The target is a bacterial DinB family protein: MAELSEYTYRGARACVLMHEQFMQDFLDLWWAAKSAEIKLPETEDPDYQSLDHLLVHVLRAGRGYMTWMCEKLGLPDPDINAAPAVEDVEEQCDEYLEYLLEKWRTPLANVPEEAFNAVHKSRWGVDMAIESMLEHAVMHPLRHSFQLEELLSEQAPDYLE

The starting minibinder is: MSVIDEAKKLLKELKKKGSRFSFLKLLYILIAGGEVTSKKTREIFRKYVESYFKIPDDGKFDVKLTDKKIDKVIKYFKIWVNEAKQ

A model of the two together, with the target as the first chain:
Amino acid sequence: MAELSEYTYRGARACVLMHEQFMQDFLDLWWAAKSAEIKLPETEDPDYQSLDHLLVHVLRAGRGYMTWMCEKLGLPDPDINAAPAVEDVEEQCDEYLEYLLEKWRTPLANVPEEAFNAVHKSRWGVDMAIESMLEHAVMHPLRHSFQLEELLSEQAPDYLE
Amino acid sequence: MSVIDEAKKLLKELKKKGSRFSFLKLLYILIAGGEVTSKKTREIFRKYVESYFKIPDDGKFDVKLTDKKIDKVIKYFKIWVNEAKQ
Repeated sequence: MAELSEYTYRGARACVLMHEQFMQDFLDLWWAAKSAEIKLPETEDPDYQSLDHLLVHVLRAGRGYMTWMCEKLGLPDPDINAAPAVEDVEEQCDEYLEYLLEKWRTPLANVPEEAFNAVHKSRWGVDMAIESMLEHAVMHPLRHSFQLEELLSEQAPDYLE
Repeated sequence: MSVIDEAKKLLKELKKKGSRFSFLKLLYILIAGGEVTSKKTREIFRKYVESYFKIPDDGKFDVKLTDKKIDKVIKYFKIWVNEAKQ
């Protein structure tokens, strides 16, 4: 990817770069998990019904984090296309992730640090600073990468590098 | 106020999930004080990461953060914190 532009708040710039890295790392692990035919544990959470459902969940979250932050900052909606449907995600995920990460590169670039301190209720009902939501966006794919790493280590360790 | 006292104050706020204090600011303080590698600081950091993994997840498929996983998170966050400095 091309070098990310300068940002008014370099802490936000750092988070955007971390998000790109962690989303790409997750997709790499997801491909390894697909190739190894990893079995997800049975849960009541529909996001874990299959590896394809998990990937859709991660991609939808990436879109949702930026959409929410733009709304609360009073910025234009970032106009990010919906993530692929579960039946299409294996074929379309590489292109969609590239598209999503490109969409992430600009909306926060001119937002000053103090604007990230504003507190709003999240979609799950917790009061959060906007910067804390940005950090959540970074940590979310990392959590799911750790989940896949554990499953690969237990079921198919040869697929881990 | 010392770097350690400032970090403890921020950690209390971060433990409440959805705190106004960011994890990035905690890392800046810990890196500035040279505390990122201490055992106590690592435990504080691990508890913060664990609290973040529970939001928005209901916890049904969770991961124990081993020392190796925490080392990886610290390594990445150090690189990106240095990127954030002027």

Every structure and outcome here comes from computational prediction, and none has been measured in an experiment.

What happens with V63F, which enlarges a binder loop residue resting on the target's F146, Q147 and E150? Predicted binding is essentially unchanged, and the starting design remains the baseline. The ring keeps those neighbors and reaches target R143, so there seems to be room for it but little reward.

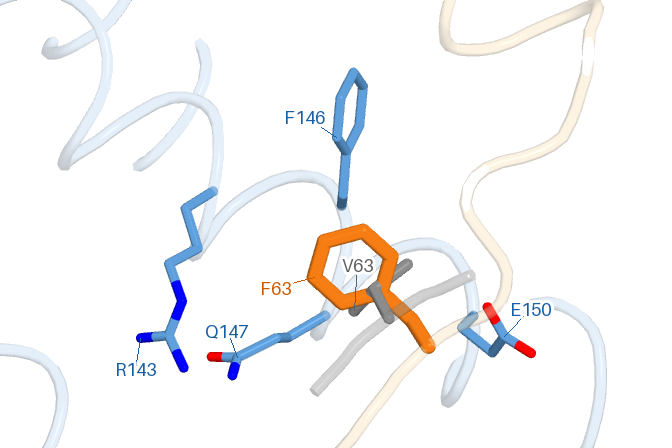
V63F beside target R143, F146, Q147 and E150, with the old side chain gray, the new one orange and target residues blue. Throughout, dashed lines are the polar contacts of just the one model drawn; the description keeps to bonds found in a majority of the models.

In helix 2, binder F23 hydrogen-bonds to target E135 through its backbone. Does F23L matter? The calculation has no real preference, so the edit is left behind. Leucine adds contact with target M139 and keeps the hydrogen bond, which presumably does not need the ring.

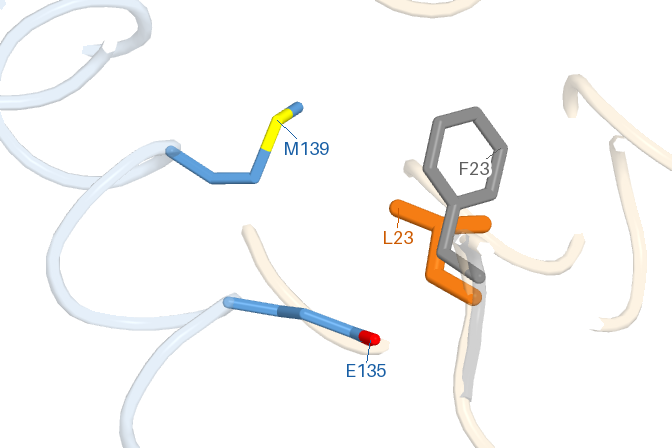
F23L with target E135 and M139.

What about V73I, adding a carbon where the binder's helix 4 meets target F146? Expected affinity stays about level, and valine remains. Isoleucine also reaches target M139 and L142, but contacts with target V119 and R10 lapse elsewhere, perhaps offsetting the gain.

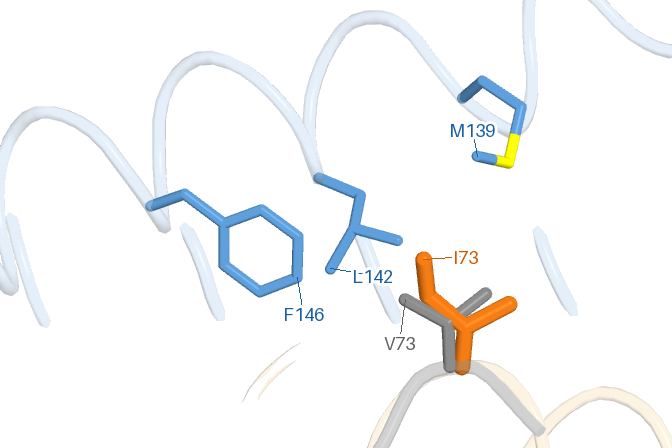
V73I with target M139, L142 and F146.

How do V63L, V73F and A84K fare together? Both binder valines lie against target F146, while A84 only grazes target R10 and G11. The step is strongly disfavored by the calculation and dropped. No reliable bound arrangement emerges. Crowding near target F146 is plausible, but no single edit can be blamed.

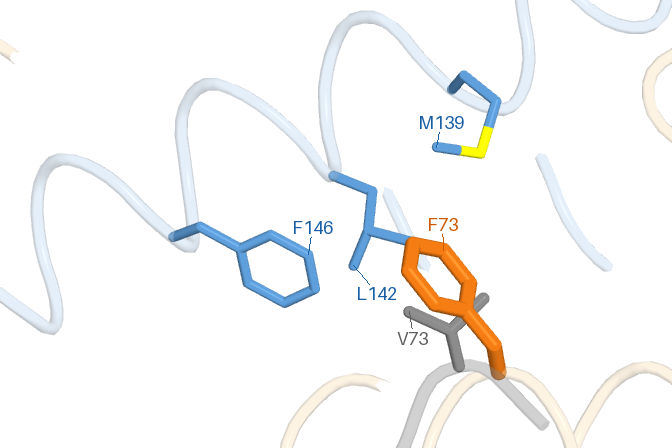
V73F with target M139, L142 and F146.

Binder W80 covers target A14 and M18, while K85, further along helix 4, has no lasting partner. What do W80M and K85E do? Predicted binding is about the same, and neither is kept. Methionine covers the same pair, suggesting that a flexible hydrophobic side chain can stand in here. Binder E85 finds no partner either.

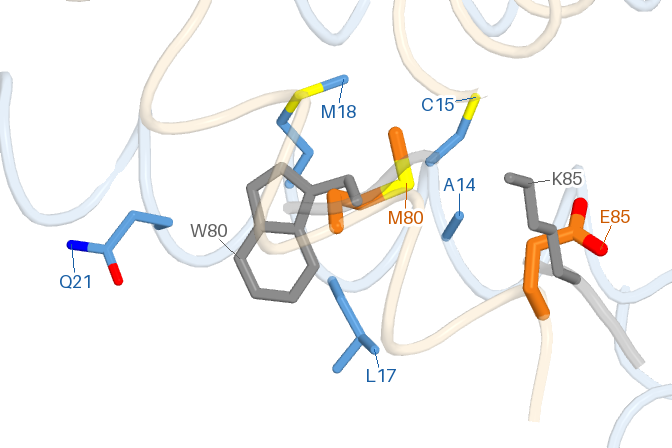
W80M and K85E, with target residues including A14 and M18.

Binder F53 in helix 3 lies against target R143 and F146; K69 in helix 4 touches that same F146 and forms a salt bridge with target E150. What follows from F53N and K69N? The pair is predicted to destabilize the complex severely and is discarded. The binder can no longer be placed with confidence. Lost packing or charge pairing might contribute, but the edits cannot be separated.

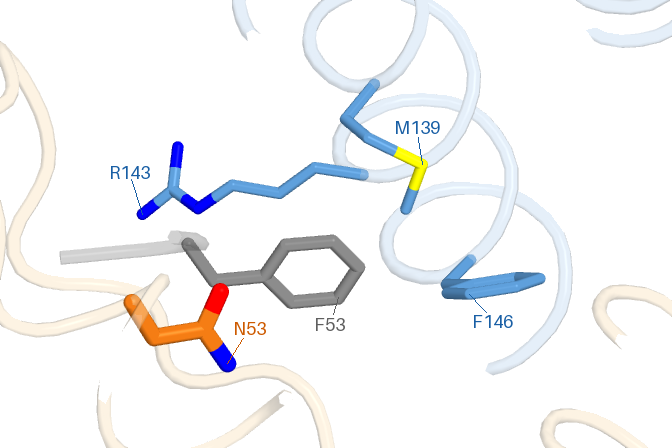
F53N with target M139, R143 and F146.

The binder's terminal Q86 leans on target R10. What does the negative charge of Q86D do? Expected affinity hardly moves, so the baseline stands. Aspartate holds no steady contact with the target, possibly because the chain end is too mobile to sustain a salt bridge.

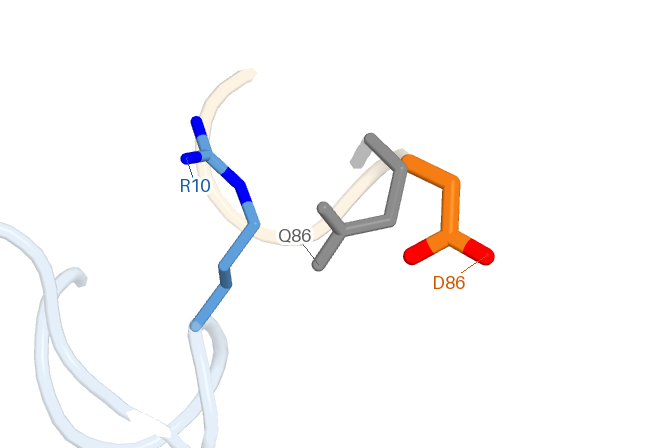
Q86D with target R10.

In helix 3, binder Y52 hydrogen-bonds to target E135 and packs against E135, H136 and M139, while binder P56 rests on target W124. How do Y52M and P56D fare? Predicted binding is improved, and both enter the baseline. Methionine preserves the packing without the hydrogen bond, and aspartate hydrogen-bonds to target H136. Elsewhere, binder S19 and R20 gain polar contacts with the target strand carrying D127 and A129. Better polar pairing may explain the gain, though neither edit is tested alone.

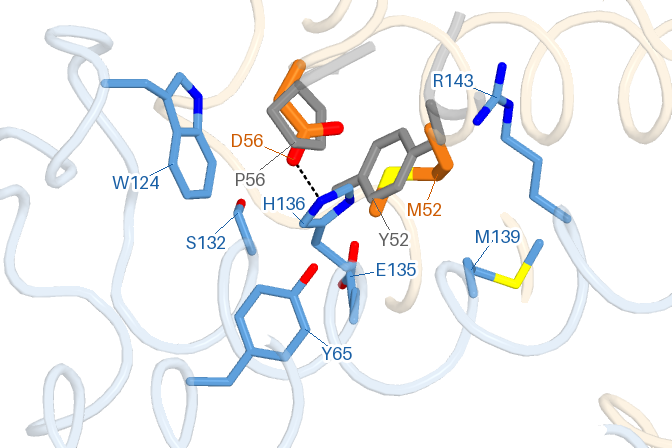
Y52M and P56D, with target residues including W124, E135, H136 and M139.

Binder loop residue L65 touches target F146. What if L65F puts ring against ring? The edit is expected to reduce affinity sharply, and leucine stays. The new ring still touches F146, while binder F61 loses a backbone hydrogen bond to target R143. The extra bulk may disturb the loop, although the contacts hardly explain so large a penalty.

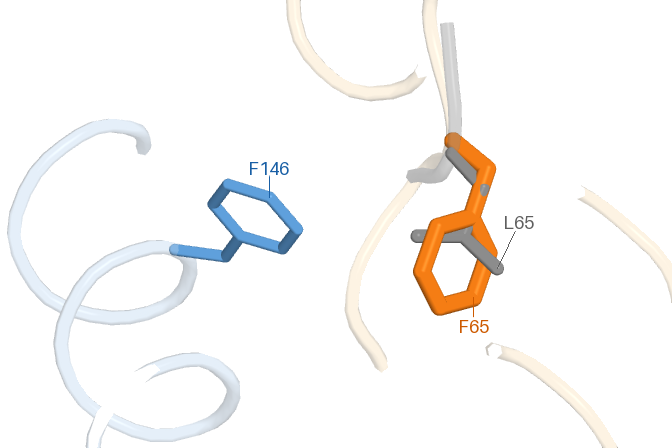
L65F with target F146.

What comes of combining F53Y, K60I and E83N? Binder F53 now touches target M139, L142, R143 and F146; loop residue K60 touches target T43 and D45; and E83 in helix 4 forms salt bridges with target R10 and R13. Predicted binding is reduced, and the step is dropped. Tyrosine keeps only target R143, isoleucine only T43, and asparagine only a contact with A14. Removing the charge beside two arginines is one likely cost among several.

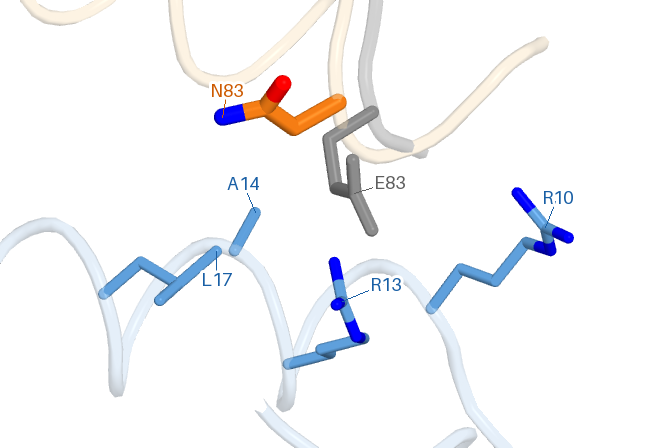
E83N with target R10, R13, A14 and L17.

And F21D, K64R and K69L? The backbones of binder loop residues F21 and K64 hydrogen-bond to target S132 and E150 respectively, while K69 engages target F146 and E150. The calculation strongly disfavors the trio, which is set aside with no dependable structure to inspect. Both steps that replace K69 have fared badly, which casts suspicion on losing this lysine without proving the case.

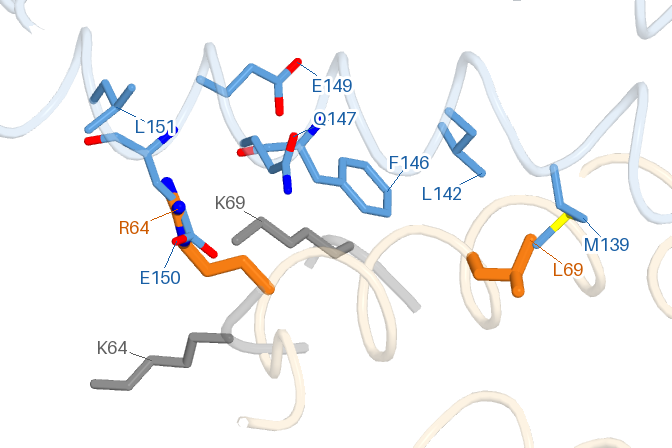
K69L and K64R laid onto the earlier design's pose, near target residues including F146 and E150.

The binder's Y48, in helix 3, sits against target M139. Does removing its hydroxyl with Y48F matter? Predicted binding is effectively unchanged, and the baseline holds. Phenylalanine keeps the contact, so the hydroxyl appears dispensable.

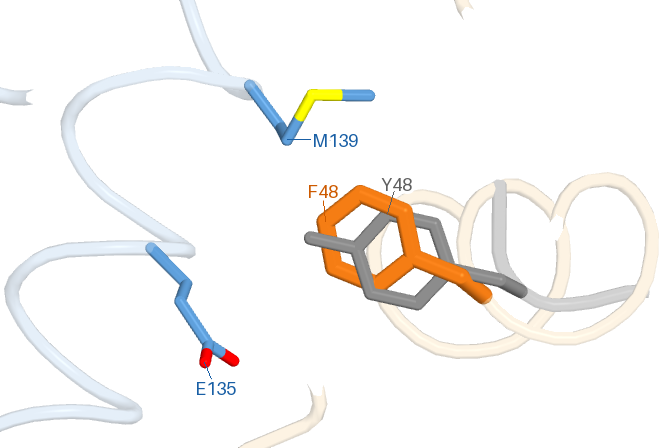
Binder edit Y48F with target E135 and M139.

What if Y48N instead puts a small polar group in place of that ring beside target M139? This is predicted to destabilize the complex and is not kept. Asparagine makes no lasting contact, and binder S19 loses its hold on target D127, M128 and A129. Taken with Y48F, this suggests that the ring's packing is what counts.

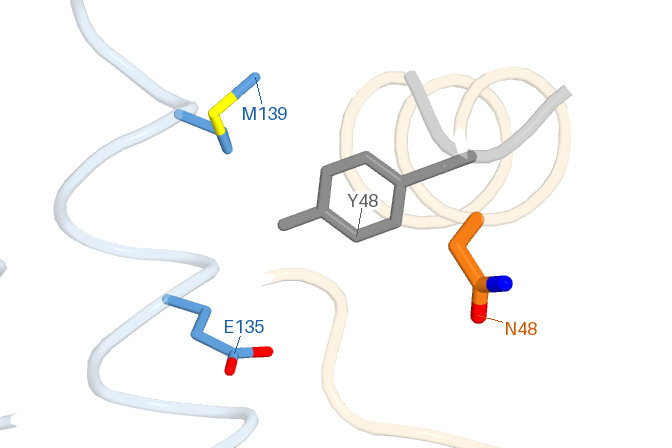
Binder edit Y48N with target E135 and M139.

How about K17D, S19A and L24F? In a binder loop, K17 has no steady partner, while S19 touches target M128 and hydrogen-bonds to D127, A129 and S132. Binder L24 in helix 2 meets target E131 and E135. The step is expected to enhance affinity and becomes the baseline. Aspartate merely brushes target V126. Alanine gives up the D127 bond but retains the backbone bonds to A129 and S132. Phenylalanine stays on target E135 and reaches M18, a plausible hydrophobic gain, though this step alone cannot apportion credit.

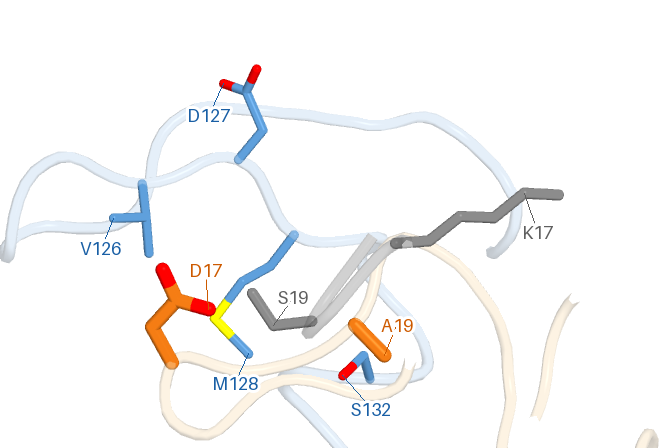
S19A and K17D with target V126, D127, M128 and S132.

Binder A19 now holds target A129 and S132 through its backbone. What does reverting it with A19S do? Predicted binding is reduced, so alanine stays. Serine recovers its hydrogen bond to the backbone of target D127 and its contact with M128, yet this isolated comparison favors alanine. Perhaps the bond does not repay the cost of stripping water from the hydroxyl.

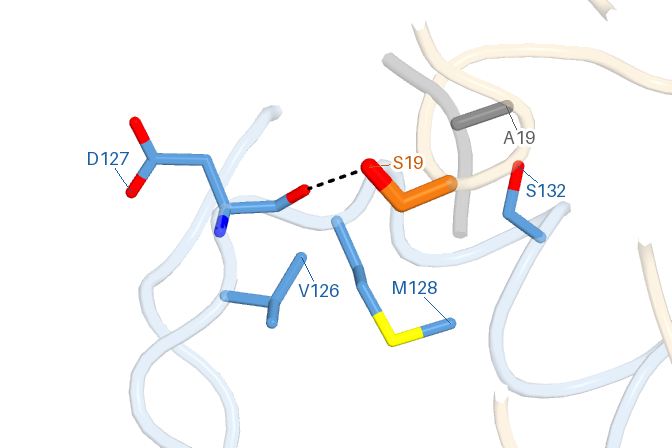
A19S with target V126, D127, M128 and S132.

Binder F53 lies against target M139, R143 and F146. What happens when F53G removes its side chain? The edit is favored by the calculation and joins the baseline. Glycine scarcely reaches R143, but binder D56 gains packing against target W124 and H136. Removing the bulk may let helix 3 settle differently. The earlier asparagine and tyrosine here came with other edits, so those steps never established a need for phenylalanine.

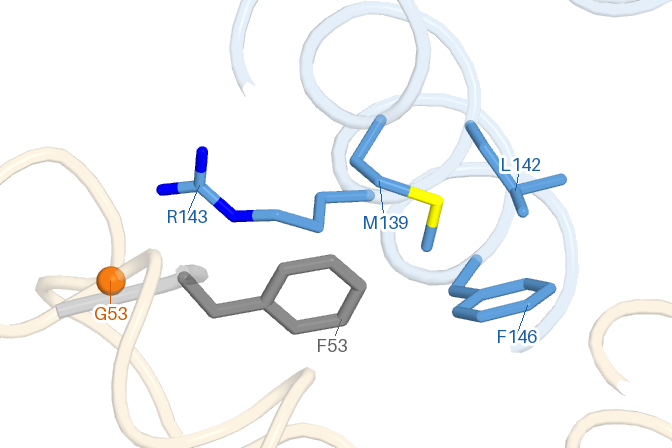
F53G with target M139, L142, R143 and F146.

Binder W80 in helix 4 now rests on target G11. How does a different aromatic, W80Y, fare? It is predicted to destabilize the complex greatly and is rejected. Tyrosine touches target G11 and A14, while binder Y76 loses contact with target M18. Since methionine was tolerated in an earlier baseline, a poorly accommodated hydroxyl is one possibility, but the contacts leave the cause uncertain.

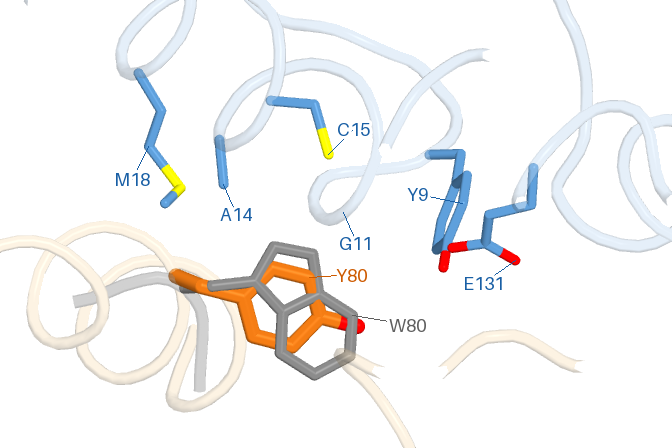
W80Y with target residues including G11, A14 and M18.

The best design overall carries K17D, S19A, L24F, Y52M, F53G and P56D, with a confidently modelled interface and predicted binding far better than at the start: MSVIDEAKKLLKELKKDGARFSFFKLLYILIAGGEVTSKKTREIFRKYVESMGKIDDDGKFDVKLTDKKIDKVIKYFKIWVNEAKQ

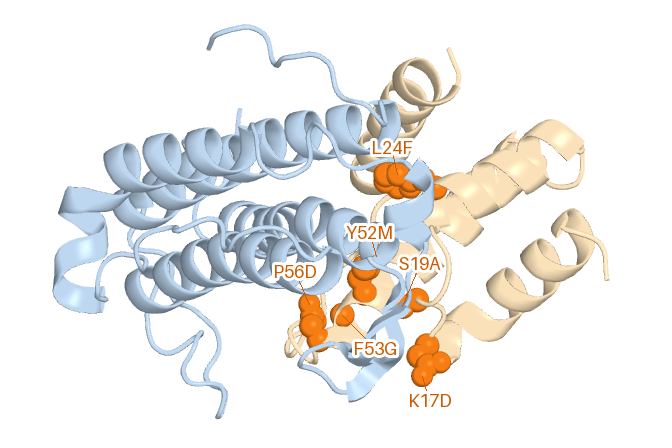
The final complex, with the target pale blue, the binder pale orange and side chains that differ from the start as orange spheres.

So what does this target want from a binder? The predictions favor a design whose backbone hydrogen-bonds to target A129 and S132 from position 19, where alanine beats serine, and to target E135 from positions 23 and 24. Along helix 3 they favor a ring at 48, glycine over phenylalanine at 53, and M52 together with D56 around target H136 and R143.

In the favored design, binder V63, L65, K69 and V73 surround target F146, while the aromatic F61, Y76 and W80 extend the packing. Charges are complementary, with binder R20 facing target D127, binder K25 facing target E113 and E131, and binder E83 facing target R10 and R13, although these pairs are not tested singly.

The predictions argue against asparagine at 48, phenylalanine at 65 and tyrosine at 80. Less certainly, because other edits came along, they caution against replacing K69, neutralizing E83 or putting a ring at 73. Added contacts alone do not reliably improve predicted binding, and at positions 19 and 53 it is the smaller side chain that the calculation prefers.